# Fitting a nanobody to a TfoX N-terminal domain protein

The surface this nanobody covers is mostly helical, with small hydrophobic residues, several acidic side chains and an adjoining proline-rich loop. It belongs to a TfoX N-terminal domain-containing protein from Actinomycetes. All structures and binding effects here are computed, not measured.

Target: MAYDEQLAARVRELVPPGTAETRMFGGLAFMVNTHMALSLSGDGLLVRVDDPEAAAARGAEEMRMGERVMTGFMRVPAAALATDDALAGWVGPAVAEAQATPPKVRKTPKTPRRPKGSDKNG

Starting nanobody: QVQLQESGGGLVQAGGSLRLSCKASGITVRSYNMTWYRQAPGKERELVALIYRRGITYTVDSVKGRFTISRDNVQNTVYLEMNNLKPEDTAVYYCNAWLSSENVEYWGQGTQVTVSS

Structure prediction before any mutation:
């Protein structure tokens, strides 16, 4: 129930069309390639990262789910999201990382839409 | 009506440079977010570089410092300048224009980049 609607609108302009949105625990998750790329919670973001140390150097914080550290994600506080450049710097990499992760299992044996060059189902 | 026409791909030796162009017709590139993607054989398509319609750019870490996305609003063209090319940059490169608020997305046909060692 509590996520920053203005931040959500800013994120929406920065993710490709077809990025699904899912309400989760009062927050808003952006789903890319069947995976969460990022979510809004409170006034900040939870973002997918591939290099937690680099993200921490940029102001991201460890994210815990109960007692566990949440692997592959870090929290970005509102202060680090103030400019469009800063927000894009967190959103772009998160979307790219989710796109690089293989999609979850599909029922159909053939892939309906894939660019030619690399798809063995094509 | 809307077309994105990629050009500038080809065969280049490692360490070389290429400049990809994506010329648009039917839309104005200034009004769209523009993305270069690439897809290598056996791999998922990945984002390489993005220029938001407001001019903000992002380049993925794997090509940061080597690739630069830019836009020429007069020529209605988006570029991907690729320097210090490596064999792992071999892929089909796609230009993509999009606006999420309008749920609009257009794709080019792709251009092959092959980097030989």
């Amino acid at each position: 129930m509590a996520y920053d609607e203005q931040l959500a609108a800013r994120v929406r302009e920065l993710v490709p069309p077809g990025t699904a949105e899912t309400r989760m625990f009062g927050g808003l998750a952006f789903m890319v390639n069947t995976h969460m790329a990022l979510s809004l919670s409170g006034d900040g973001l939870l973002v997918r990262v591939d290099d937690p140390e680099a993200a921490a150097a940029r102001g991201a914080e460890e994210m815990r789910m109960g007692e566990r550290v949440m692997t592959g994600f870090m929290r970005v506080p509102a202060a680090a999201l103030a400019t469009d450049d800063a927000l894009a710097g967190w959103v772009g990499p998160a979307v790219a990382e989710a796109q690089a992760t293989p999609p979850k299992v599909r029922k159909t044996p053939k892939t309906p839409r894939r660019p030619k060059g690399s798809d063995k189902n094509g | 009506q809307v077309q994105l026409q990629e050009s500038g791909g080809g065969l280049v030796q490692a360490g070389g440079s290429l400049r990809l162009s994506c010329k648009a017709s039917g839309i104005t590139v200034r009004s769209y977010n523009m993305t270069w993607y690439r897809q290598a054989p056996g791999k998922e398509r990945e984002l390489v570089a993005l220029i938001y319609r407001r001019g903000i750019t992002y380049t993925v870490d794997s090509v940061k410092g080597r690739f630069t996305i830019s836009r020429d609003n007069v020529q209605n063209t988006v570029y991907l300048e690729m320097n210090n090319l490596k064999p792992e940059d071999t892929a089909v490169y796609y230009c993509n224009a999009w606006l999420s608020s309008e749920n609009v997305e257009y794709w080019g046909q792709g251009t092959q980049v092959t980097v030989s060692s």

Numbering is sequential along each chain and follows no antibody scheme. Every change is made in the binder, and each trial is compared with the baseline, the best design so far.

## Trial 1: I56T/E105H

I56 in CDR2 rests against target D84, D85 and A88, and E105 in CDR3 against target P17. The I56T/E105H variant shows poorer predicted binding. The pose shifts: T56 keeps A88 and hydrogen-bonds to D85, while H105 stays on P17. Reduced packing at 56 may matter, but either change could be responsible.

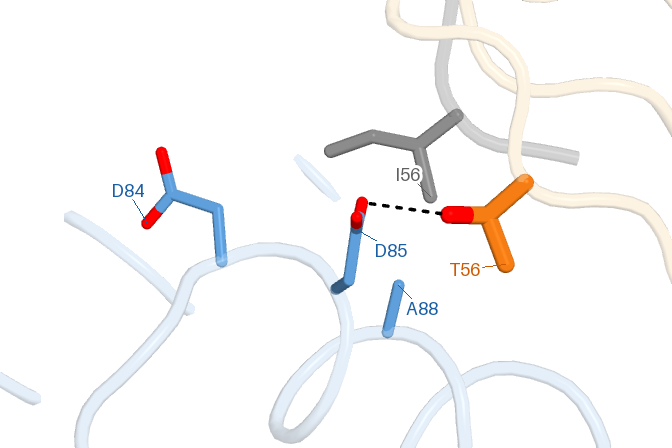
I56T beside target D84, D85 and A88, with the old side chain gray, the new one orange and target residues blue. The close-ups each come from a single predicted structure, whose polar contacts are dashed; the description keeps to bonds found in a majority of the models.

## Trial 2: W98G/L99V

In CDR3, W98 lies across target L14, V15, P16 and P17, while L99 grazes P17. W98G/L99V is predicted to be highly detrimental. No reliable pose emerges, plausibly because glycine offers nothing to replace tryptophan's broad ring.

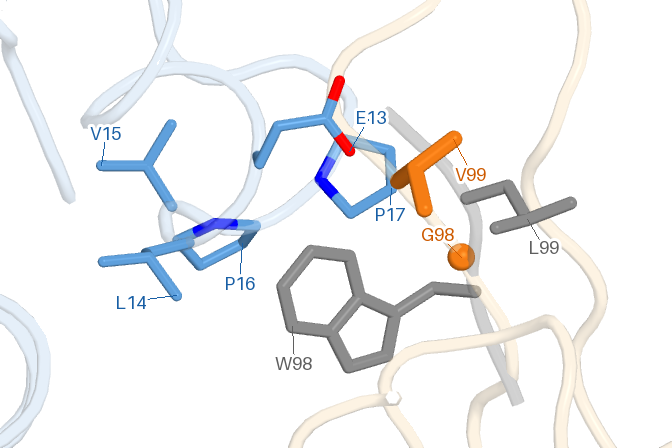
W98G/L99V with target E13 through P17.

## Trial 3: W98S/S100A

W98 covers the target's L14–P17 stretch, and nearby binder S100 hydrogen-bonds to the backbone of target V15. The computed effect of W98S/S100A is strongly unfavorable. The binder cannot be placed confidently, perhaps because both the ring and the bonding hydroxyl at 100 are gone.

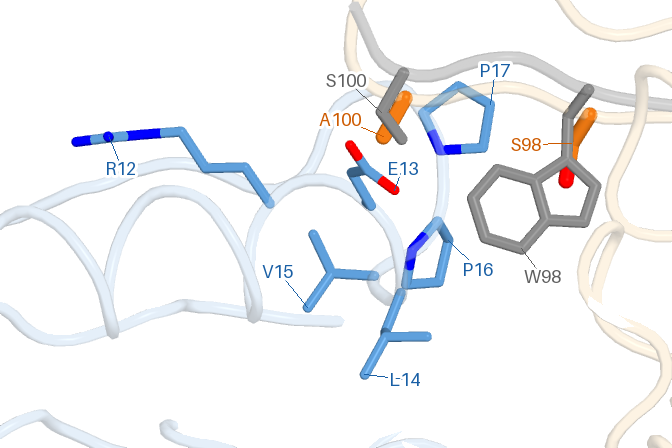
W98S/S100A with target R12 through P17.

## Trial 4: Y58I

Y58 in CDR2 sits on G92 and P93 of a target helix. The Y58I variant shows better predicted binding and becomes the baseline. I58 touches the same pair from a shifted pose. Glycine leaves the helix backbone exposed, and a compact side chain may settle there more easily than a ring.

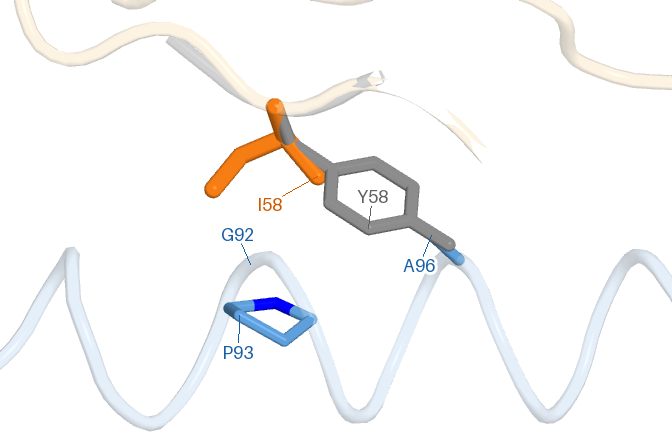
Y58I near target G92, P93 and A96, with the old binder laid onto the new pose.

## Trial 5: N103P

N103 in CDR3 only brushes target P17. N103P is expected to hurt binding badly. P103 still brushes P17, but the pose moves, and binder S100 trades its backbone bond with target V15 for contact with target E13. Proline's restricted backbone probably reshapes CDR3.

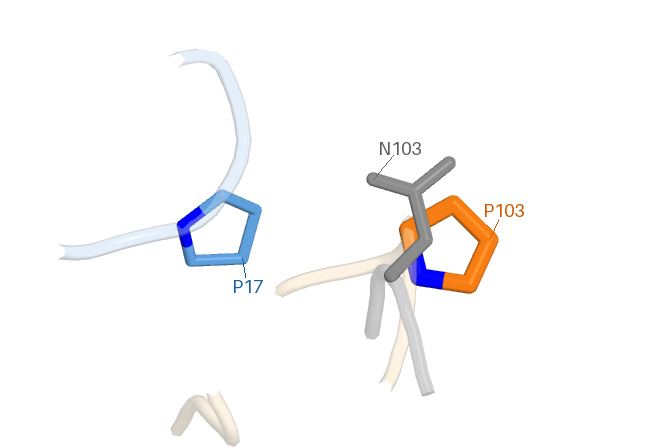
N103P near target P17, with the old binder laid onto the new pose.

## Trial 6: I58T/S101L

I58 contacts target G92 and P93, and S101 in CDR3 hydrogen-bonds to target E13. The predicted effect of I58T/S101L is favorable, and both changes carry forward. T58 keeps the helix contacts, while L101 lies against target R12 and E13. Binder V60 also reaches target A100, and binder S100 gains a hydrogen bond to the R12 backbone. Leucine may suit the hydrocarbon stems of those charged residues, though neither change can be credited alone.

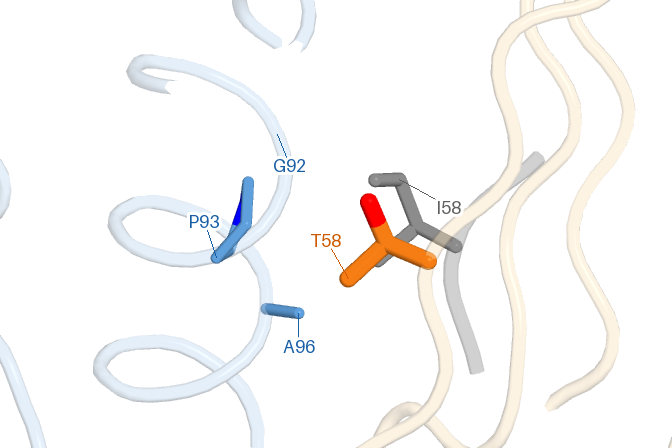
I58T with target G92, P93 and A96.

## Trial 7: L99F

L99 makes only glancing contact with target P17. The L99F variant shows poorer modelled binding. F99 finds no lasting partner, and binder V60 and L101 lose target A100 and R12, respectively. The bulkier ring may disturb how the binder seats.

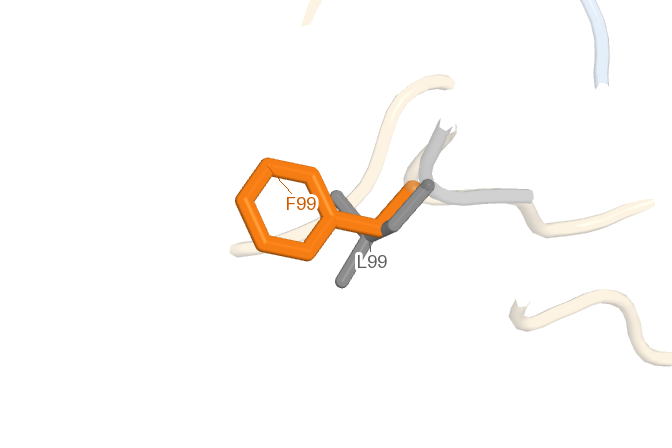
L99F, with no target residue close enough to draw.

## Trial 8: Y52H

Y52 in CDR2 contacts target L14, A88 and G92 and hydrogen-bonds to the L14 backbone. Y52H is predicted to be very damaging, and it leaves no dependable pose. The shorter, more polar histidine probably cannot supply both the packing and the bond.

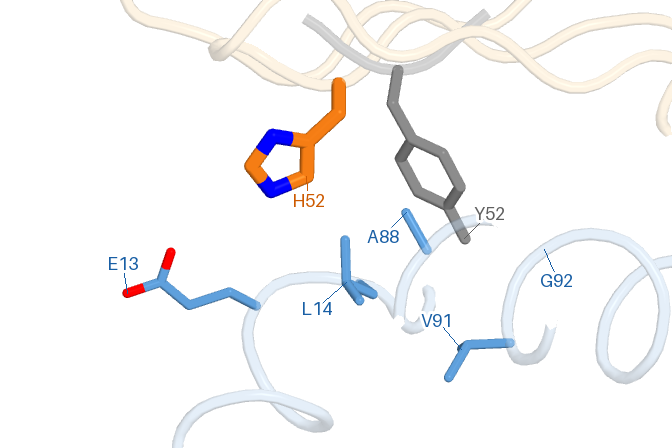
Y52H with target E13, L14, A88, V91 and G92.

## Trial 9: I56L/W98Y

I56 now touches target D85 and A88, while W98 spans target L14–P17. The computed effect of I56L/W98Y is severely detrimental. The binding geometry becomes uncertain. Tyrosine may cover the loop less well than tryptophan, although leucine's different branching could also contribute.

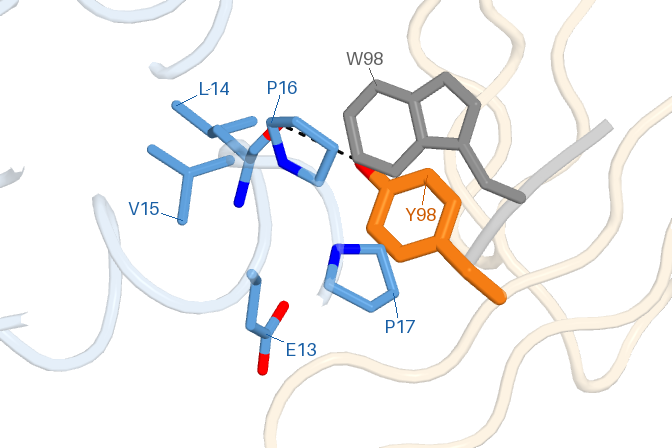
W98Y with target E13 through P17.

## Trial 10: Y52R/R53N

Y52 bridges target L14 and A88, and its neighbor R53 forms a salt bridge with target E13. The Y52R/R53N variant shows far poorer predicted binding. No convincing complex results, and the missing ring and the missing charge at 53 are both plausible causes.

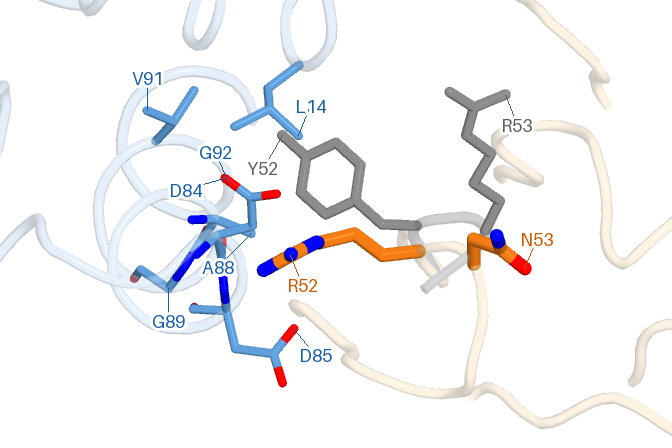
Y52R/R53N laid onto the earlier design's pose, near target L14, D84, D85, A88 and G92.

## Trial 11: T58L

T58 rests on target G92 and P93. T58L is expected to weaken binding greatly. L58 keeps both contacts, but the pose shifts. Binder Y37 gains a hydrogen bond to target Q99, and binder R54 gains salt bridges to target E13 and D84. Meanwhile, binder L47, Y52 and R54 lose packing against target Q99, G92 and D84, respectively. Isoleucine and threonine both branch next to the backbone, a shape that may fit this helix better than leucine's.

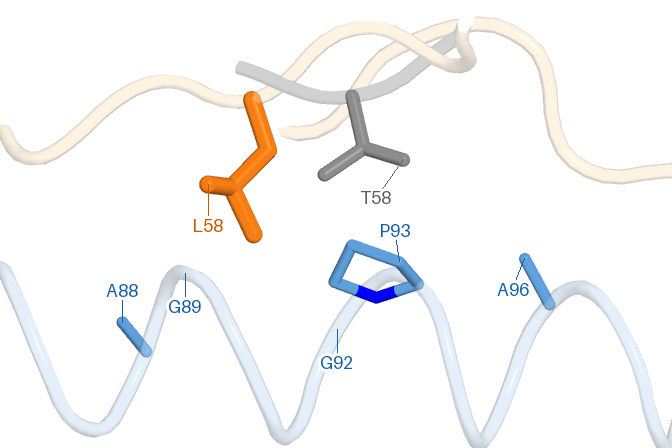
T58L with target A88, G89, G92, P93 and A96.

## Trial 12: N33A

N33 in CDR1 just reaches target E13. The predicted effect of N33A is unfavorable. A33 has no stable target contact, and binder R54 loses its packing against target D84, so asparagine may help position CDR2.

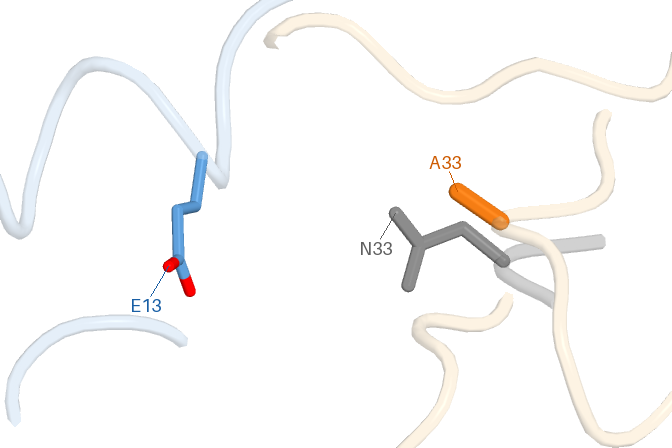
N33A with target E13.

## Trial 13: W98L/N103D

W98 lies along target L14–P17, while N103 skims target P17 and G18. The W98L/N103D variant shows much weaker computed binding, with no trustworthy pose. Leucine is hydrophobic but lacks a flat face to lay against prolines, which may explain this, although the added charge at 103 cannot be ruled out.

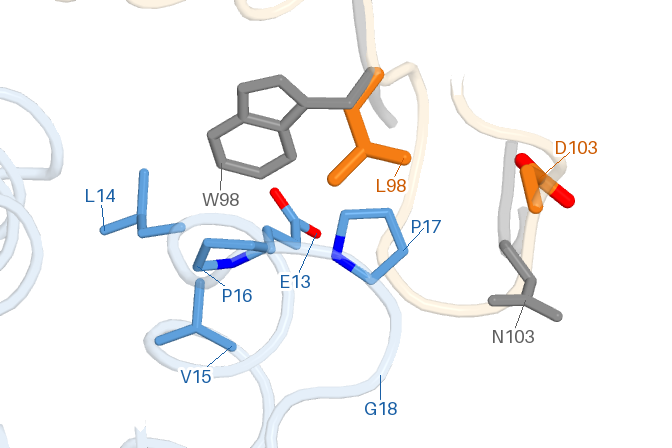
W98L/N103D laid onto the earlier design's pose, with target E13 through G18.

## Trial 14: S100G

S100 hydrogen-bonds to the target backbone at R12 and V15. S100G is predicted to be roughly neutral, and the baseline keeps serine. G100 only grazes target R12, E13 and V15, while binder N33 gains a hydrogen bond to the E13 backbone. That may compensate, or serine's bonds may add little.

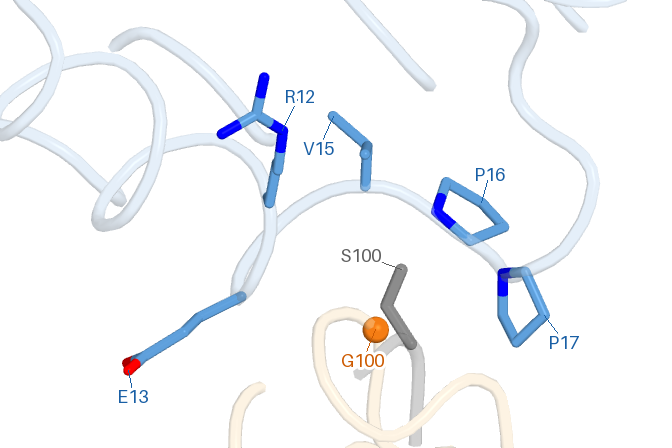
S100G with target R12, E13, V15, P16 and P17.

## Trial 15: Y52L/I56V

Y52 meets target L14, A88 and G92, and I56 meets target D85 and A88. The modelled effect of Y52L/I56V is strongly detrimental. No clear pose remains. Like histidine, leucine lacks tyrosine's reach and hydroxyl, though shortening residue 56 may add to the loss.

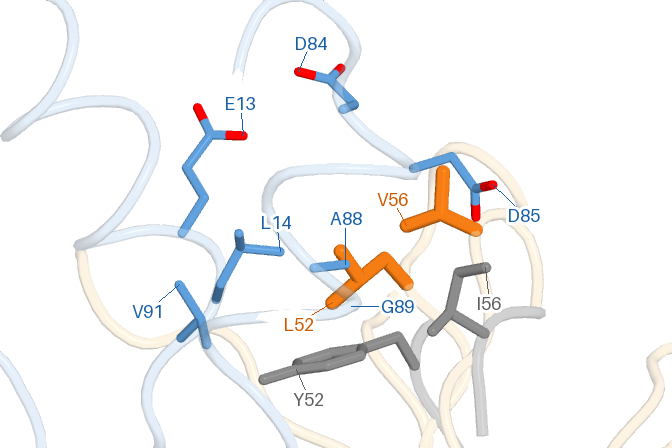
Y52L/I56V near target L14, D84, D85 and A88.

## Trial 16: I56L/W98F

I56 leans on target D85 and A88, and W98 on target L14–P17. I56L/W98F is expected to be very harmful to binding. The binder's placement is unreliable. A smaller ring may be insufficient, but both aromatic replacements come with I56L, so the cause stays open.

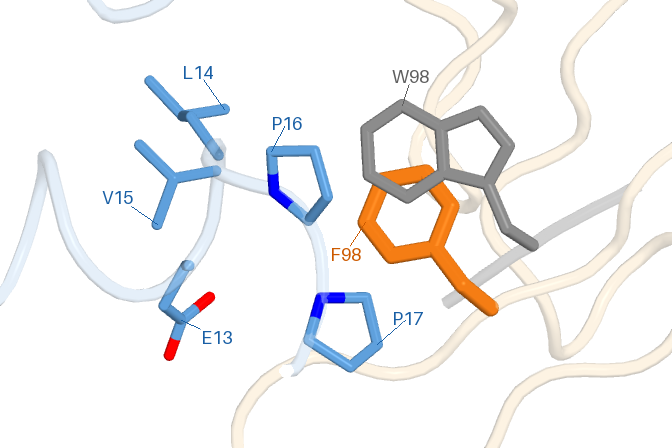
W98F with target E13 through P17.

## Trial 17: W98V/S100P

W98 covers target L14–P17, beside the bonds from S100 to the target backbone. The W98V/S100P variant shows far weaker predicted binding and has no well-defined pose. Valine offers much less surface, and proline may also distort CDR3.

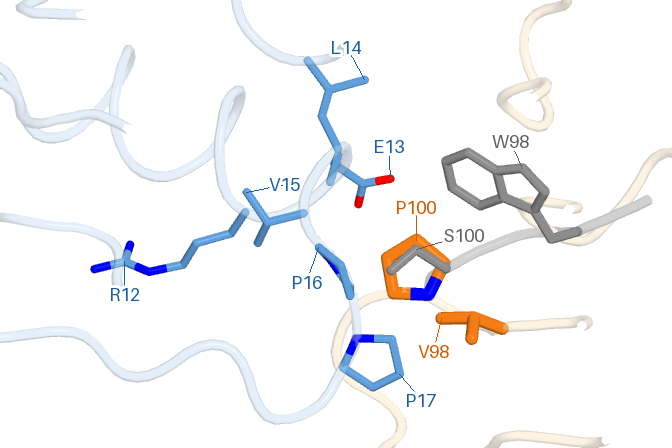
W98V/S100P with target R12 through P17.

## Trial 18: V104L

V104 in CDR3 lightly touches target P17. The computed effect of V104L is about neutral, so valine stays. L104 only brushes target P17 and K120, suggesting a position too peripheral for one extra carbon to matter.

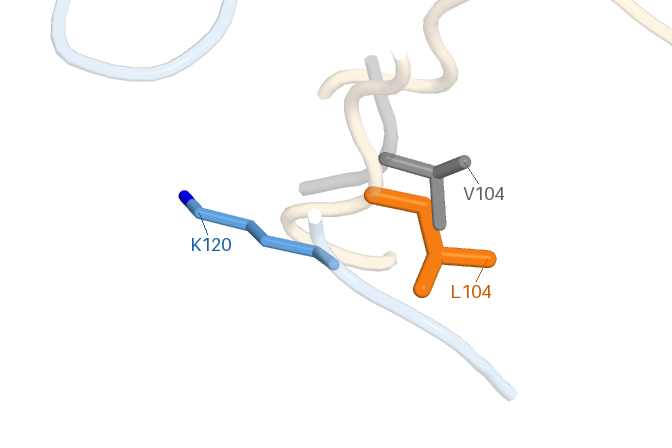
V104L with target K120.

## The final design

The overall best is the design from trial 6, which differs from the start by Y58T/S101L and has far better predicted binding.

Final nanobody: QVQLQESGGGLVQAGGSLRLSCKASGITVRSYNMTWYRQAPGKERELVALIYRRGITTTVDSVKGRFTISRDNVQNTVYLEMNNLKPEDTAVYYCNAWLSLENVEYWGQGTQVTVSS

Its interface is confidently modelled and extends into the framework. Binder Y37, L47 and V60 cover the target patch of A96, Q99 and A100, while binder E44 touches target P103 and forms a salt bridge with target R106.

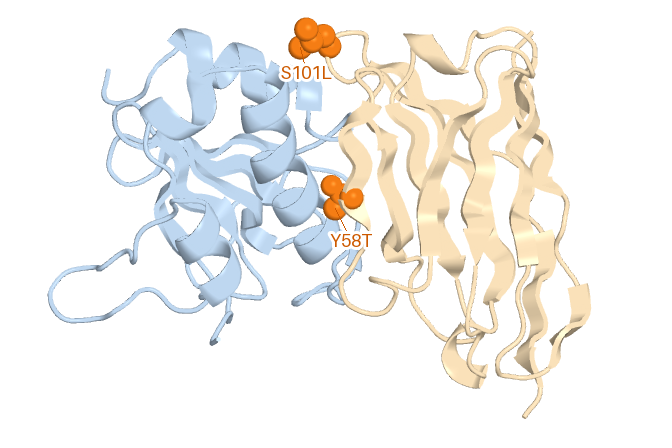
The final complex, target pale blue and binder pale orange, with the Y58T/S101L side chains as orange spheres.

## What this target wants

The predictions favor two aromatic anchors on the binder: Y52, combining helix packing with a backbone hydrogen bond, and W98, covering target L14–P17. Only Y52 is tested alone, but every variant lacking W98 fares far worse.

Over target G92 and P93, they favor a compact, beta-branched threonine or isoleucine at binder position 58. The best design pairs T58 with a hydrophobic L101 against target R12 and E13. It also retains I56 on target A88, and R53 and R54 facing the acidic target residues E13 and D85, although their separate contributions are untested.

The predictions argue against leucine at binder position 58, proline at 103, phenylalanine at 99 and alanine at 33. The last three positions hardly touch the target, yet these changes disrupt modelled contacts elsewhere. By contrast, glycine at 100 and leucine at 104 appear to be tolerated.